The target was a PqqD family protein with this sequence: MVLHSIRRTARRTGGERPPQKAVVEGLRAEPDLMAKVLPDGRLDLFSPRTGIRHRCGPLGTSMWIALQQNDWDPGRAAAELAPLWGGDEEGIRAELNGWVGEFLAAGLLTIRPH

The starting binder was an antibody Fv: VH: QVQLQESGPGLVKPSETLSLTCTVSGFAVGVYHNHWVRQAPGKGLEWLGVIPPNLKTNYNTPFTSRLTISVDTSKNQFSLKLSSVTAADTAVYYCARHDRLGLGHWGQGTLVTVSS VL: EIVLTQSPDFQSVTPKEKVTITCRASQSVKKYLHWYQQKPDQSPKLLIKHATTLESGIPSRFSGSGSGTDFTLTINSLEAEDAATYYCQQSQNGKFTFGQGTKLEIK

Predicted complex (target, then binder):
Amino acid sequence: MVLHSIRRTARRTGGERPPQKAVVEGLRAEPDLMAKVLPDGRLDLFSPRTGIRHRCGPLGTSMWIALQQNDWDPGRAAAELAPLWGGDEEGIRAELNGWVGEFLAAGLLTIRPH
Amino acid sequence: QVQLQESGPGLVKPSETLSLTCTVSGFAVGVYHNHWVRQAPGKGLEWLGVIPPNLKTNYNTPFTSRLTISVDTSKNQFSLKLSSVTAADTAVYYCARHDRLGLGHWGQGTLVTVSS
Amino acid sequence: EIVLTQSPDFQSVTPKEKVTITCRASQSVKKYLHWYQQKPDQSPKLLIKHATTLESGIPSRFSGSGSGTDFTLTINSLEAEDAATYYCQQSQNGKFTFGQGTKLEIK
Repeated sequence: MVLHSIRRTARRTGGERPPQKAVVEGLRAEPDLMAKVLPDGRLDLFSPRTGIRHRCGPLGTSMWIALQQNDWDPGRAAAELAPLWGGDEEGIRAELNGWVGEFLAAGLLTIRPH
Repeated sequence: QVQLQESGPGLVKPSETLSLTCTVSGFAVGVYHNHWVRQAPGKGLEWLGVIPPNLKTNYNTPFTSRLTISVDTSKNQFSLKLSSVTAADTAVYYCARHDRLGLGHWGQGTLVTVSS
Repeated sequence: EIVLTQSPDFQSVTPKEKVTITCRASQSVKKYLHWYQQKPDQSPKLLIKHATTLESGIPSRFSGSGSGTDFTLTINSLEAEDAATYYCQQSQNGKFTFGQGTKLEIK
């Protein structure tokens, strides 16, 4: 999935003016986000604050759950998942980072300073 | 409440394919890692394989050529097919879901006998 | 392939005594070692996950220790209902293996 918001802000790590907001706290879920896992494994996410709605399939649902259970720390989630996914931590991290980018682009996660 | 239940024929002839289905409820089958484990009469537990949410199955090495695990999200089921069976494949077959850190939910098990 | 070897294979024990079961892995499984209890004609039941973490609802007389290759399950005051077969299981490399089992009987 394309990460428009992330690519537009890819300047956090480079470009003409590196952002100071590349940021110590890491990821947070939007406050008051409504999350529902549907019977077929899809995940429905709705932010009453922003009006944003997002839906993903079972793989995205599993990644959201892993992030939530690991305090929204992608490194910790990837390390926890790696043994279950055949020990391929690099591969599962890449997959997880793709989903994090999708959730960030959709406005469901944010990166917050201290 | 999370439940798993195995179903399928209790008797299979040698050289044929053993086919079992696990019907799950209380969770969406495609969201979790789902496993098959068997136990020959009087013997220990033997892990067969897993189907994860990305569908990249992983099988115990001796079974790689004979085993297929698949999922049907529309029926909330996952299945096992073991080809070319022999009497050594007689066992109780369990399906199980991997909870965060272990196999925390198991079906009741179903005995499959391979006999002429 | 990671082989798990349990010891002892069988133990007859008196209620209220302390029981120790060991599991040795043929190579490091770090902390990805889990313990299960199986009573006759029942499905296995998860007791201990990640070597030391007690599963919800499991009595505190059960405990686990170890890391790497050497692991121990301890039952500190055996109850009659603890008569069962116990298995260790590793998840280190995505290909799970079980130990051969340890059967506990009550005298």

Binder residues are labelled HC (heavy chain) or LC (light chain) and numbered sequentially along each chain, while unlabelled residues belong to the target. All structures and binding effects described here came from computed predictions rather than measurements.

The site was largely helical, including P58, L59, T61, S62, I65 and Q69 in one stretch and A79, E80, L81, P83 and L84 in another. It was bordered by the loop from W85 to G87 and by strand and loop residues from L38 to G41. At the start, the heavy chain made most of the contacts, and the light chain met P83. Each step tested one mutation against the reference, meaning the best design up to that point.

The first step changed H to P at HC position 98, which pushed predicted binding upward. In CDR-H3, the histidine had packed against L84, whereas proline only grazed it, so the contacts did not explain the gain. Proline restricts backbone motion and may have steadied the loop in a useful shape. This variant became the reference.

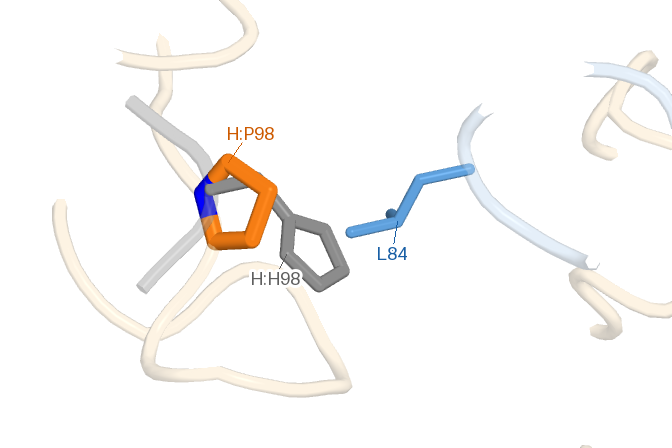
H to P at HC position 98 beside L84, with the old side chain gray, the new one orange and the target blue. The close-ups each come from a single predicted structure, whose polar contacts are dashed; the text follows the consensus of the predictions, so the two can differ.

Placed in the reference, R to S at HC position 100 appeared highly unfavorable to modelled binding. This CDR-H3 arginine had formed a salt bridge with E80, lain against Q69 and hydrogen-bonded to the Q69 backbone. Serine, short and uncharged, merely brushed E80 and L84. The position probably needed both reach and positive charge, and arginine was kept.

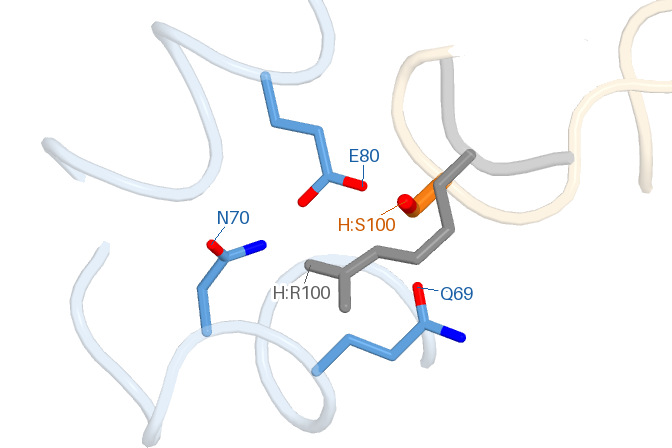
R to S at HC position 100, with Q69, N70 and E80.

With A to K at HC position 28, predicted affinity sank far below the reference. The CDR-H1 alanine had lightly touched L38, P39, D40 and G41. Although lysine might seem a natural partner for D40, the variant could not be placed reliably on the target. A long side chain may have been hard to accommodate at this edge, and alanine stayed.

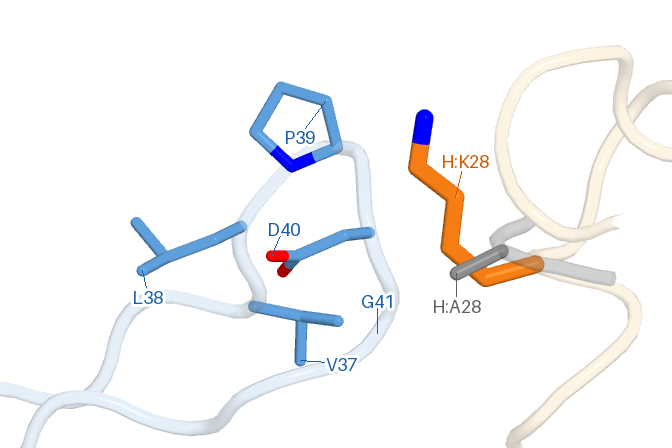
A to K at HC position 28, beside the target stretch from V37 to G41.

Changing N to F at HC position 54 drove computed binding sharply downward. The asparagine, in CDR-H2, had rested against L59 and W85. Such hydrophobic neighbors can welcome an aromatic ring, but no dependable bound arrangement emerged for the variant. Excess bulk was therefore only a possible explanation. The mutation was dropped.

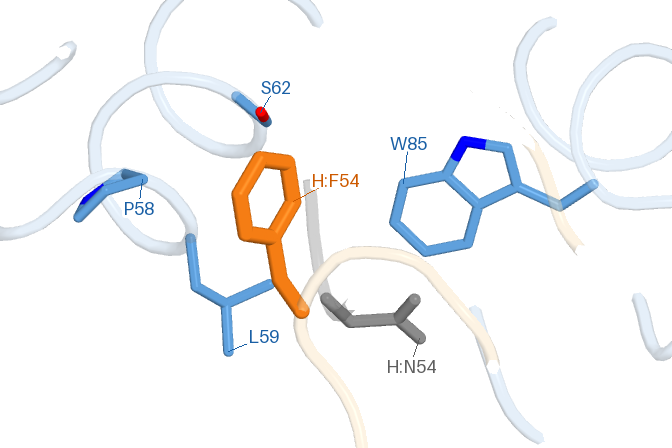
N to F at HC position 54, with P58, L59, S62 and W85.

Next door, P to R at HC position 53 seemed strongly unfavorable to predicted binding. Proline had fitted against L59, S62 and W85, while the arginine variant had no trustworthy placement. Exchanging a compact, rigid ring for a long, charged chain plausibly disturbed both the loop and its fit to a mostly nonpolar patch. Proline was retained.

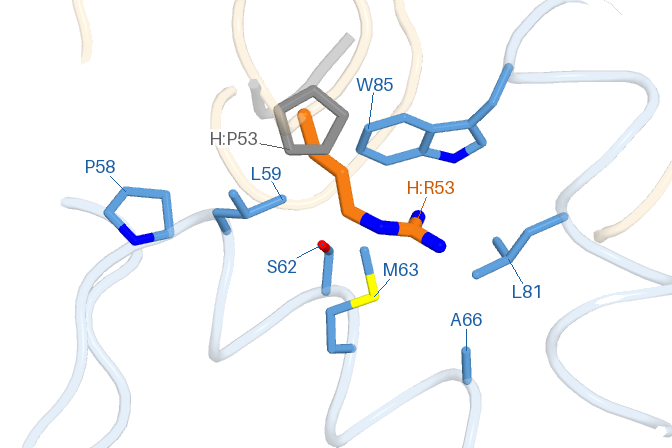
P to R at HC position 53, with the variant laid onto the earlier design's pose near L59, S62 and W85.

For H to F at HC position 33, expected affinity rose above the reference. The CDR-H1 histidine had packed against L84 and W85 and hydrogen-bonded to W85. Phenylalanine gave up that bond but kept both packing partners and added L81, while the backbone of HC V31 gained a hydrogen bond to S62. A nonpolar ring apparently suited this cluster of leucines and tryptophan better. The mutation joined HC P98 in the reference.

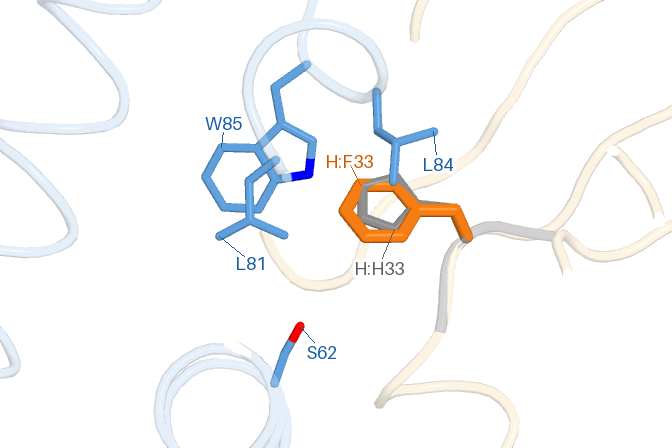
H to F at HC position 33, with S62, L81, L84 and W85.

In CDR-L3, G to A at LC position 94 pushed predicted binding downward. Glycine had made a backbone-to-backbone hydrogen bond with P83. Alanine lost it and only skimmed G86, and HC N54 also lost its packing against L59. Glycine can adopt backbone angles that other residues disfavor, so even a methyl group may have shifted the loop. The reference was unchanged.

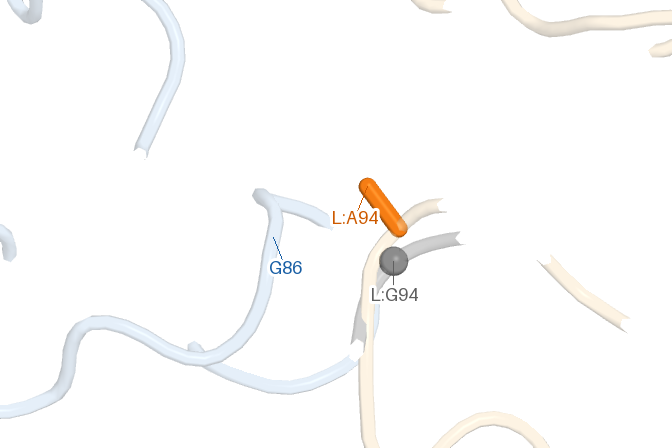
G to A at LC position 94 near G86, with the old binder laid onto the new pose.

The mutation V to F at HC position 31 looked very unfavorable to modelled binding and was discarded. This CDR-H1 valine had nestled among G41, P58, T61 and S62, with its backbone bonded to S62. The phenylalanine variant yielded no reliable complex, which suggested that a space suited to valine could not hold a large ring.

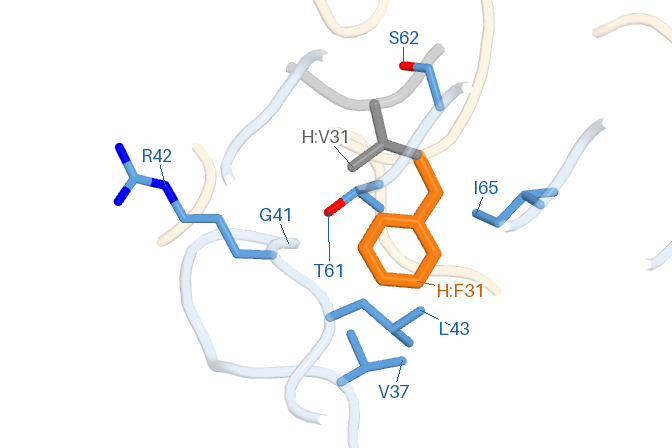
V to F at HC position 31, with G41, T61, S62 and I65 among the surrounding residues.

After G to S at LC position 94, computed affinity fell below the reference. Serine packed against G86, but the backbone hydrogen bond to P83 was again missing. The new contact apparently did not repay the cost of replacing glycine, which remained in place.

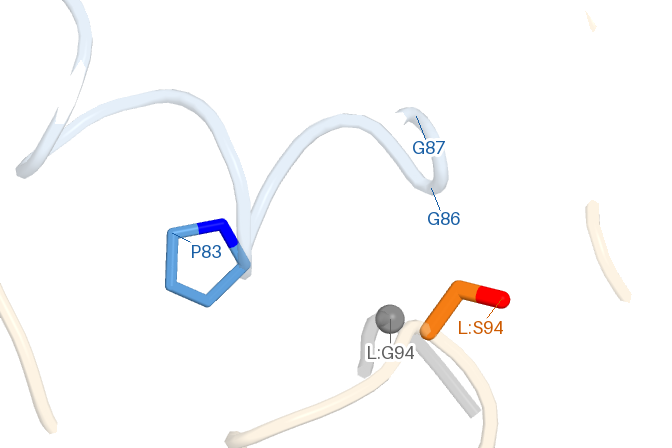
G to S at LC position 94, with P83, G86 and G87.

A larger substitution, G to L at LC position 94, sent predicted binding steeply downward and was also rejected. Leucine lay against L84, W85 and G86, yet the bond to P83 disappeared and HC F33 lost its packing with L81. Added hydrophobic contact in one place seemed to have come at the expense of the fit elsewhere.

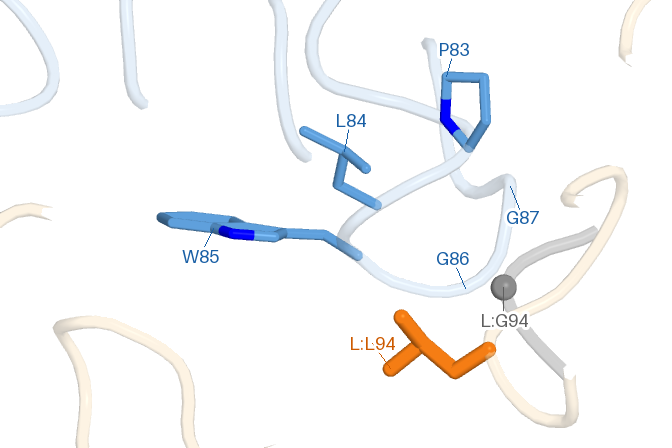
G to L at LC position 94, beside the target stretch from P83 to G87.

Introduced into the reference, V to I at HC position 31 appeared unfavorable to computed binding. Isoleucine preserved the contacts with G41, P58 and T61 and the backbone bond to S62, but no longer packed against S62. Elsewhere, HC R100 gained packing with E80. A penalty for one extra carbon, together with the larger one for phenylalanine, implied a tight size limit. Valine stayed.

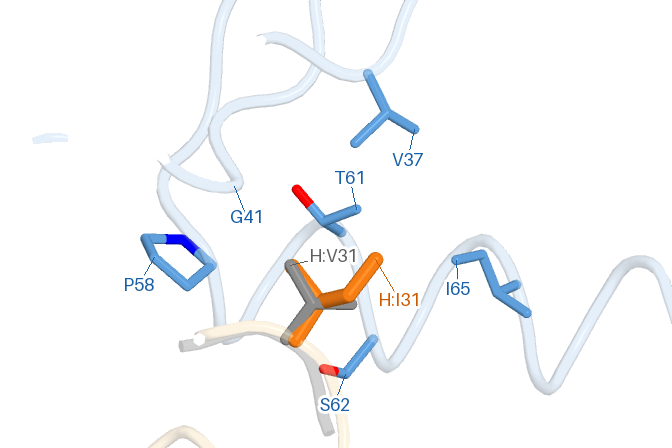
V to I at HC position 31, with G41, P58, T61 and S62.

With Y to M at LC position 32, predicted affinity stayed about level with the reference. The CDR-L1 tyrosine had leaned on P83 and hydrogen-bonded to the backbone of A79. Methionine kept only the P83 contact, suggesting that covering the proline mattered more than the hydrogen bond. Without a clear gain, tyrosine was carried forward.

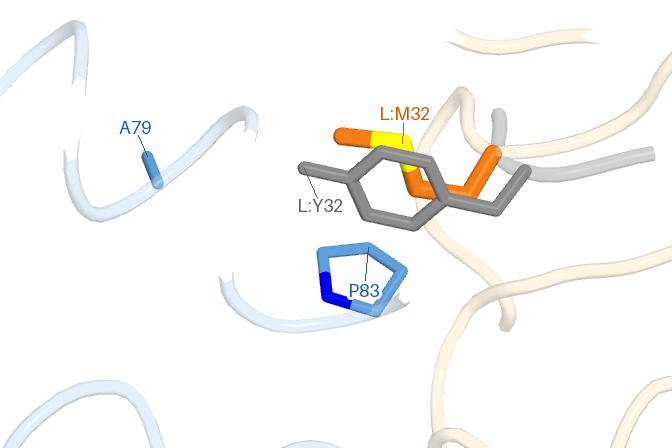
Y to M at LC position 32, with A79 and P83.

On the other chain, Y to L at HC position 32 pushed modelled binding far downward. This CDR-H1 tyrosine had only brushed I65, and leucine made no consistent target contact, although HC F27 gained packing with I65 and HC L101 with E80. The direct contacts did not account for so large a loss. The tyrosine, which was kept, may have supported the surrounding loops.

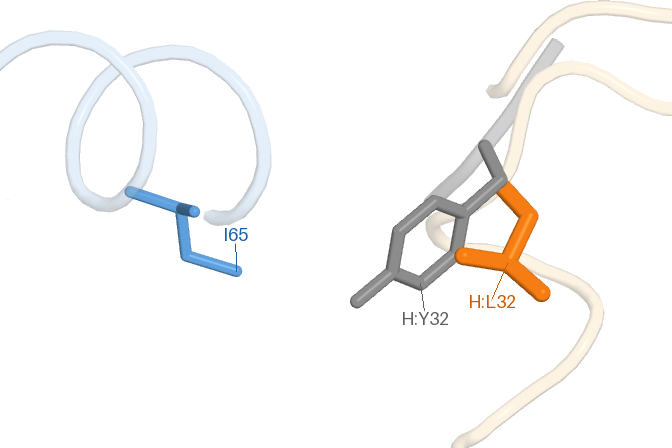
Y to L at HC position 32, near I65.

The mutation G to Y at LC position 94 seemed severely unfavorable to predicted binding. Tyrosine retained the backbone bond to P83 and added packing against G86, so loss of that bond could not explain every result here. Since alanine, serine, leucine and tyrosine all fared worse, the larger two most of all, limited room or a need for glycine's backbone freedom was more likely. Glycine was retained.

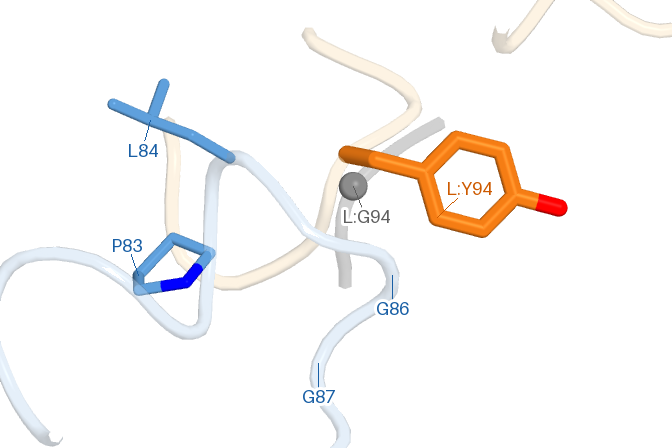
G to Y at LC position 94, with P83, L84, G86 and G87.

For F to W at LC position 96, computed affinity climbed above the reference. The CDR-L3 phenylalanine had scarcely reached P83 and L84. Tryptophan packed against both and hydrogen-bonded to the backbone of P83. Its larger ring system carries an NH donor, which probably suited a surface offering nonpolar side chains beside a backbone carbonyl. The new reference held this mutation along with HC P98 and HC F33.

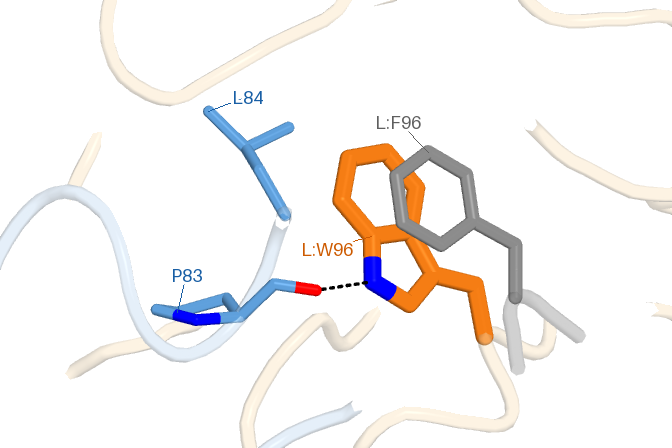
F to W at LC position 96, with P83 and L84.

Changing N to M at HC position 54 pulled expected binding sharply downward. In this reference, asparagine packed against W85, whereas methionine lay against L59 instead. Packing was also lost between HC V31 and S62, HC P53 and L59, and LC W96 and P83. As with phenylalanine, a larger hydrophobic residue seemed to unsettle the wider interface, so asparagine stayed.

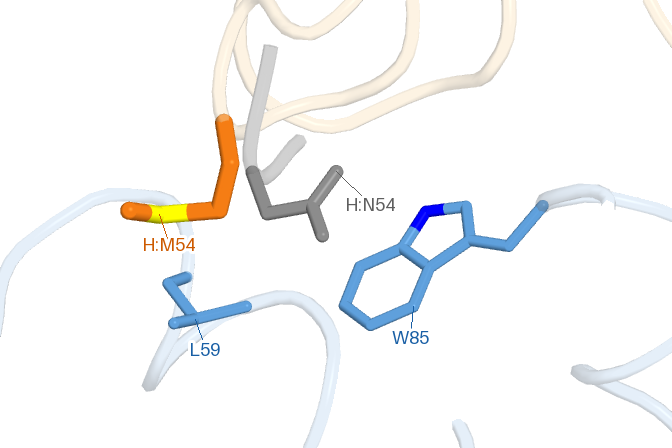
N to M at HC position 54, with L59 and W85.

In the reference, W to A at LC position 96 looked unfavorable to predicted binding. Alanine had no lasting target contact, forfeiting tryptophan's hydrogen bond and its packing with P83 and L84, and HC F33 lost its packing with L81. LC G94 regained its backbone bond to P83, which the reference by then lacked, but this evidently did not compensate. Tryptophan was kept.

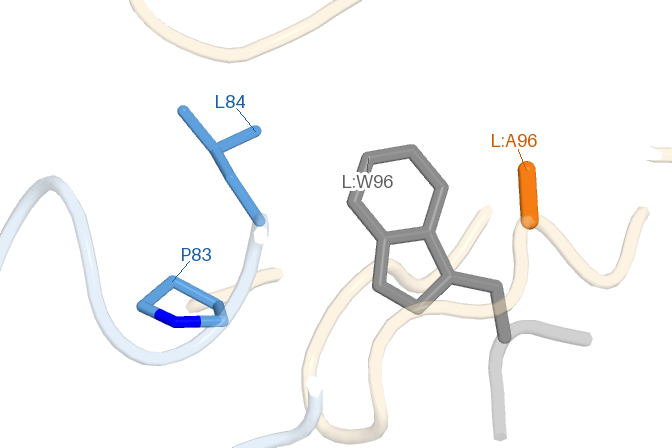
W to A at LC position 96, with P83 and L84.

With Y to R at HC position 32, modelled affinity dropped far below the reference. Arginine grazed I65 just as tyrosine had, but packing was lost between HC V31 and S62, HC P52 and W85, and LC W96 and P83. Alongside the leucine result, this suggested that tyrosine helped position other binder residues. It remained in place.

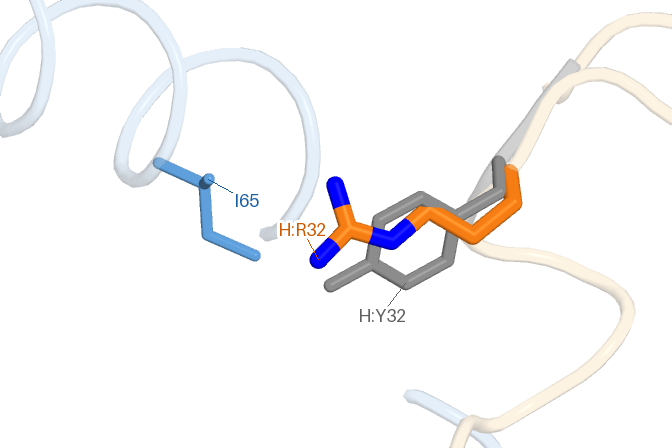
Y to R at HC position 32, near I65.

The best design overall combined H to P at HC position 98, H to F at HC position 33 and F to W at LC position 96. It was predicted to bind far better than the starting antibody, and its interface was modelled with confidence.

Its sequence was: VH: QVQLQESGPGLVKPSETLSLTCTVSGFAVGVYFNHWVRQAPGKGLEWLGVIPPNLKTNYNTPFTSRLTISVDTSKNQFSLKLSSVTAADTAVYYCARPDRLGLGHWGQGTLVTVSS VL: EIVLTQSPDFQSVTPKEKVTITCRASQSVKKYLHWYQQKPDQSPKLLIKHATTLESGIPSRFSGSGSGTDFTLTINSLEAEDAATYYCQQSQNGKWTFGQGTKLEIK

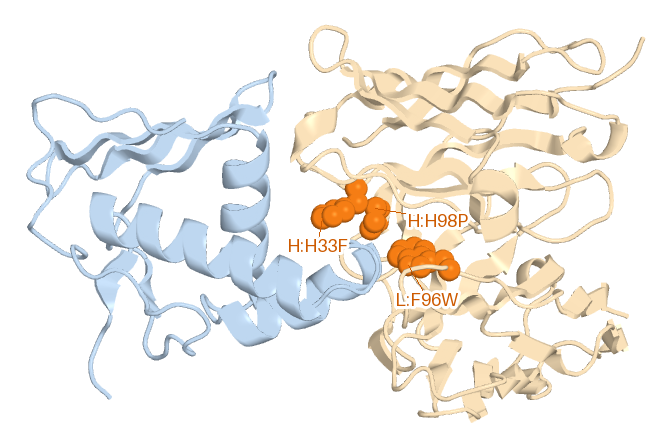
The whole final complex, with the target pale blue, the binder pale orange and the side chains that differ from the start as orange spheres.

The predictions favored a binder that covered the target's L81, P83, L84 and W85 with well-fitted rings. These were a nonpolar phenylalanine at HC position 33 and a tryptophan at LC position 96 that could also bond to the P83 backbone. Proline was preferred to histidine at HC position 98, beside L84, while either tyrosine or methionine at LC position 32 served to cover P83. On the polar side of the site, they favored a long, positive arginine at HC position 100 for Q69 and E80, with HC L101 also packing against E80 in the final model.

Elsewhere the predictions favored compact residues: valine at HC position 31 against G41, P58, T61 and S62, proline at HC position 53 against L59 and S62, and asparagine at HC position 54, which shared W85 with HC P52. They argued against enlarging HC V31, HC P53 or HC N54, putting lysine at HC position 28, adding a side chain at LC G94, or replacing HC Y32 merely because it made little contact with the target.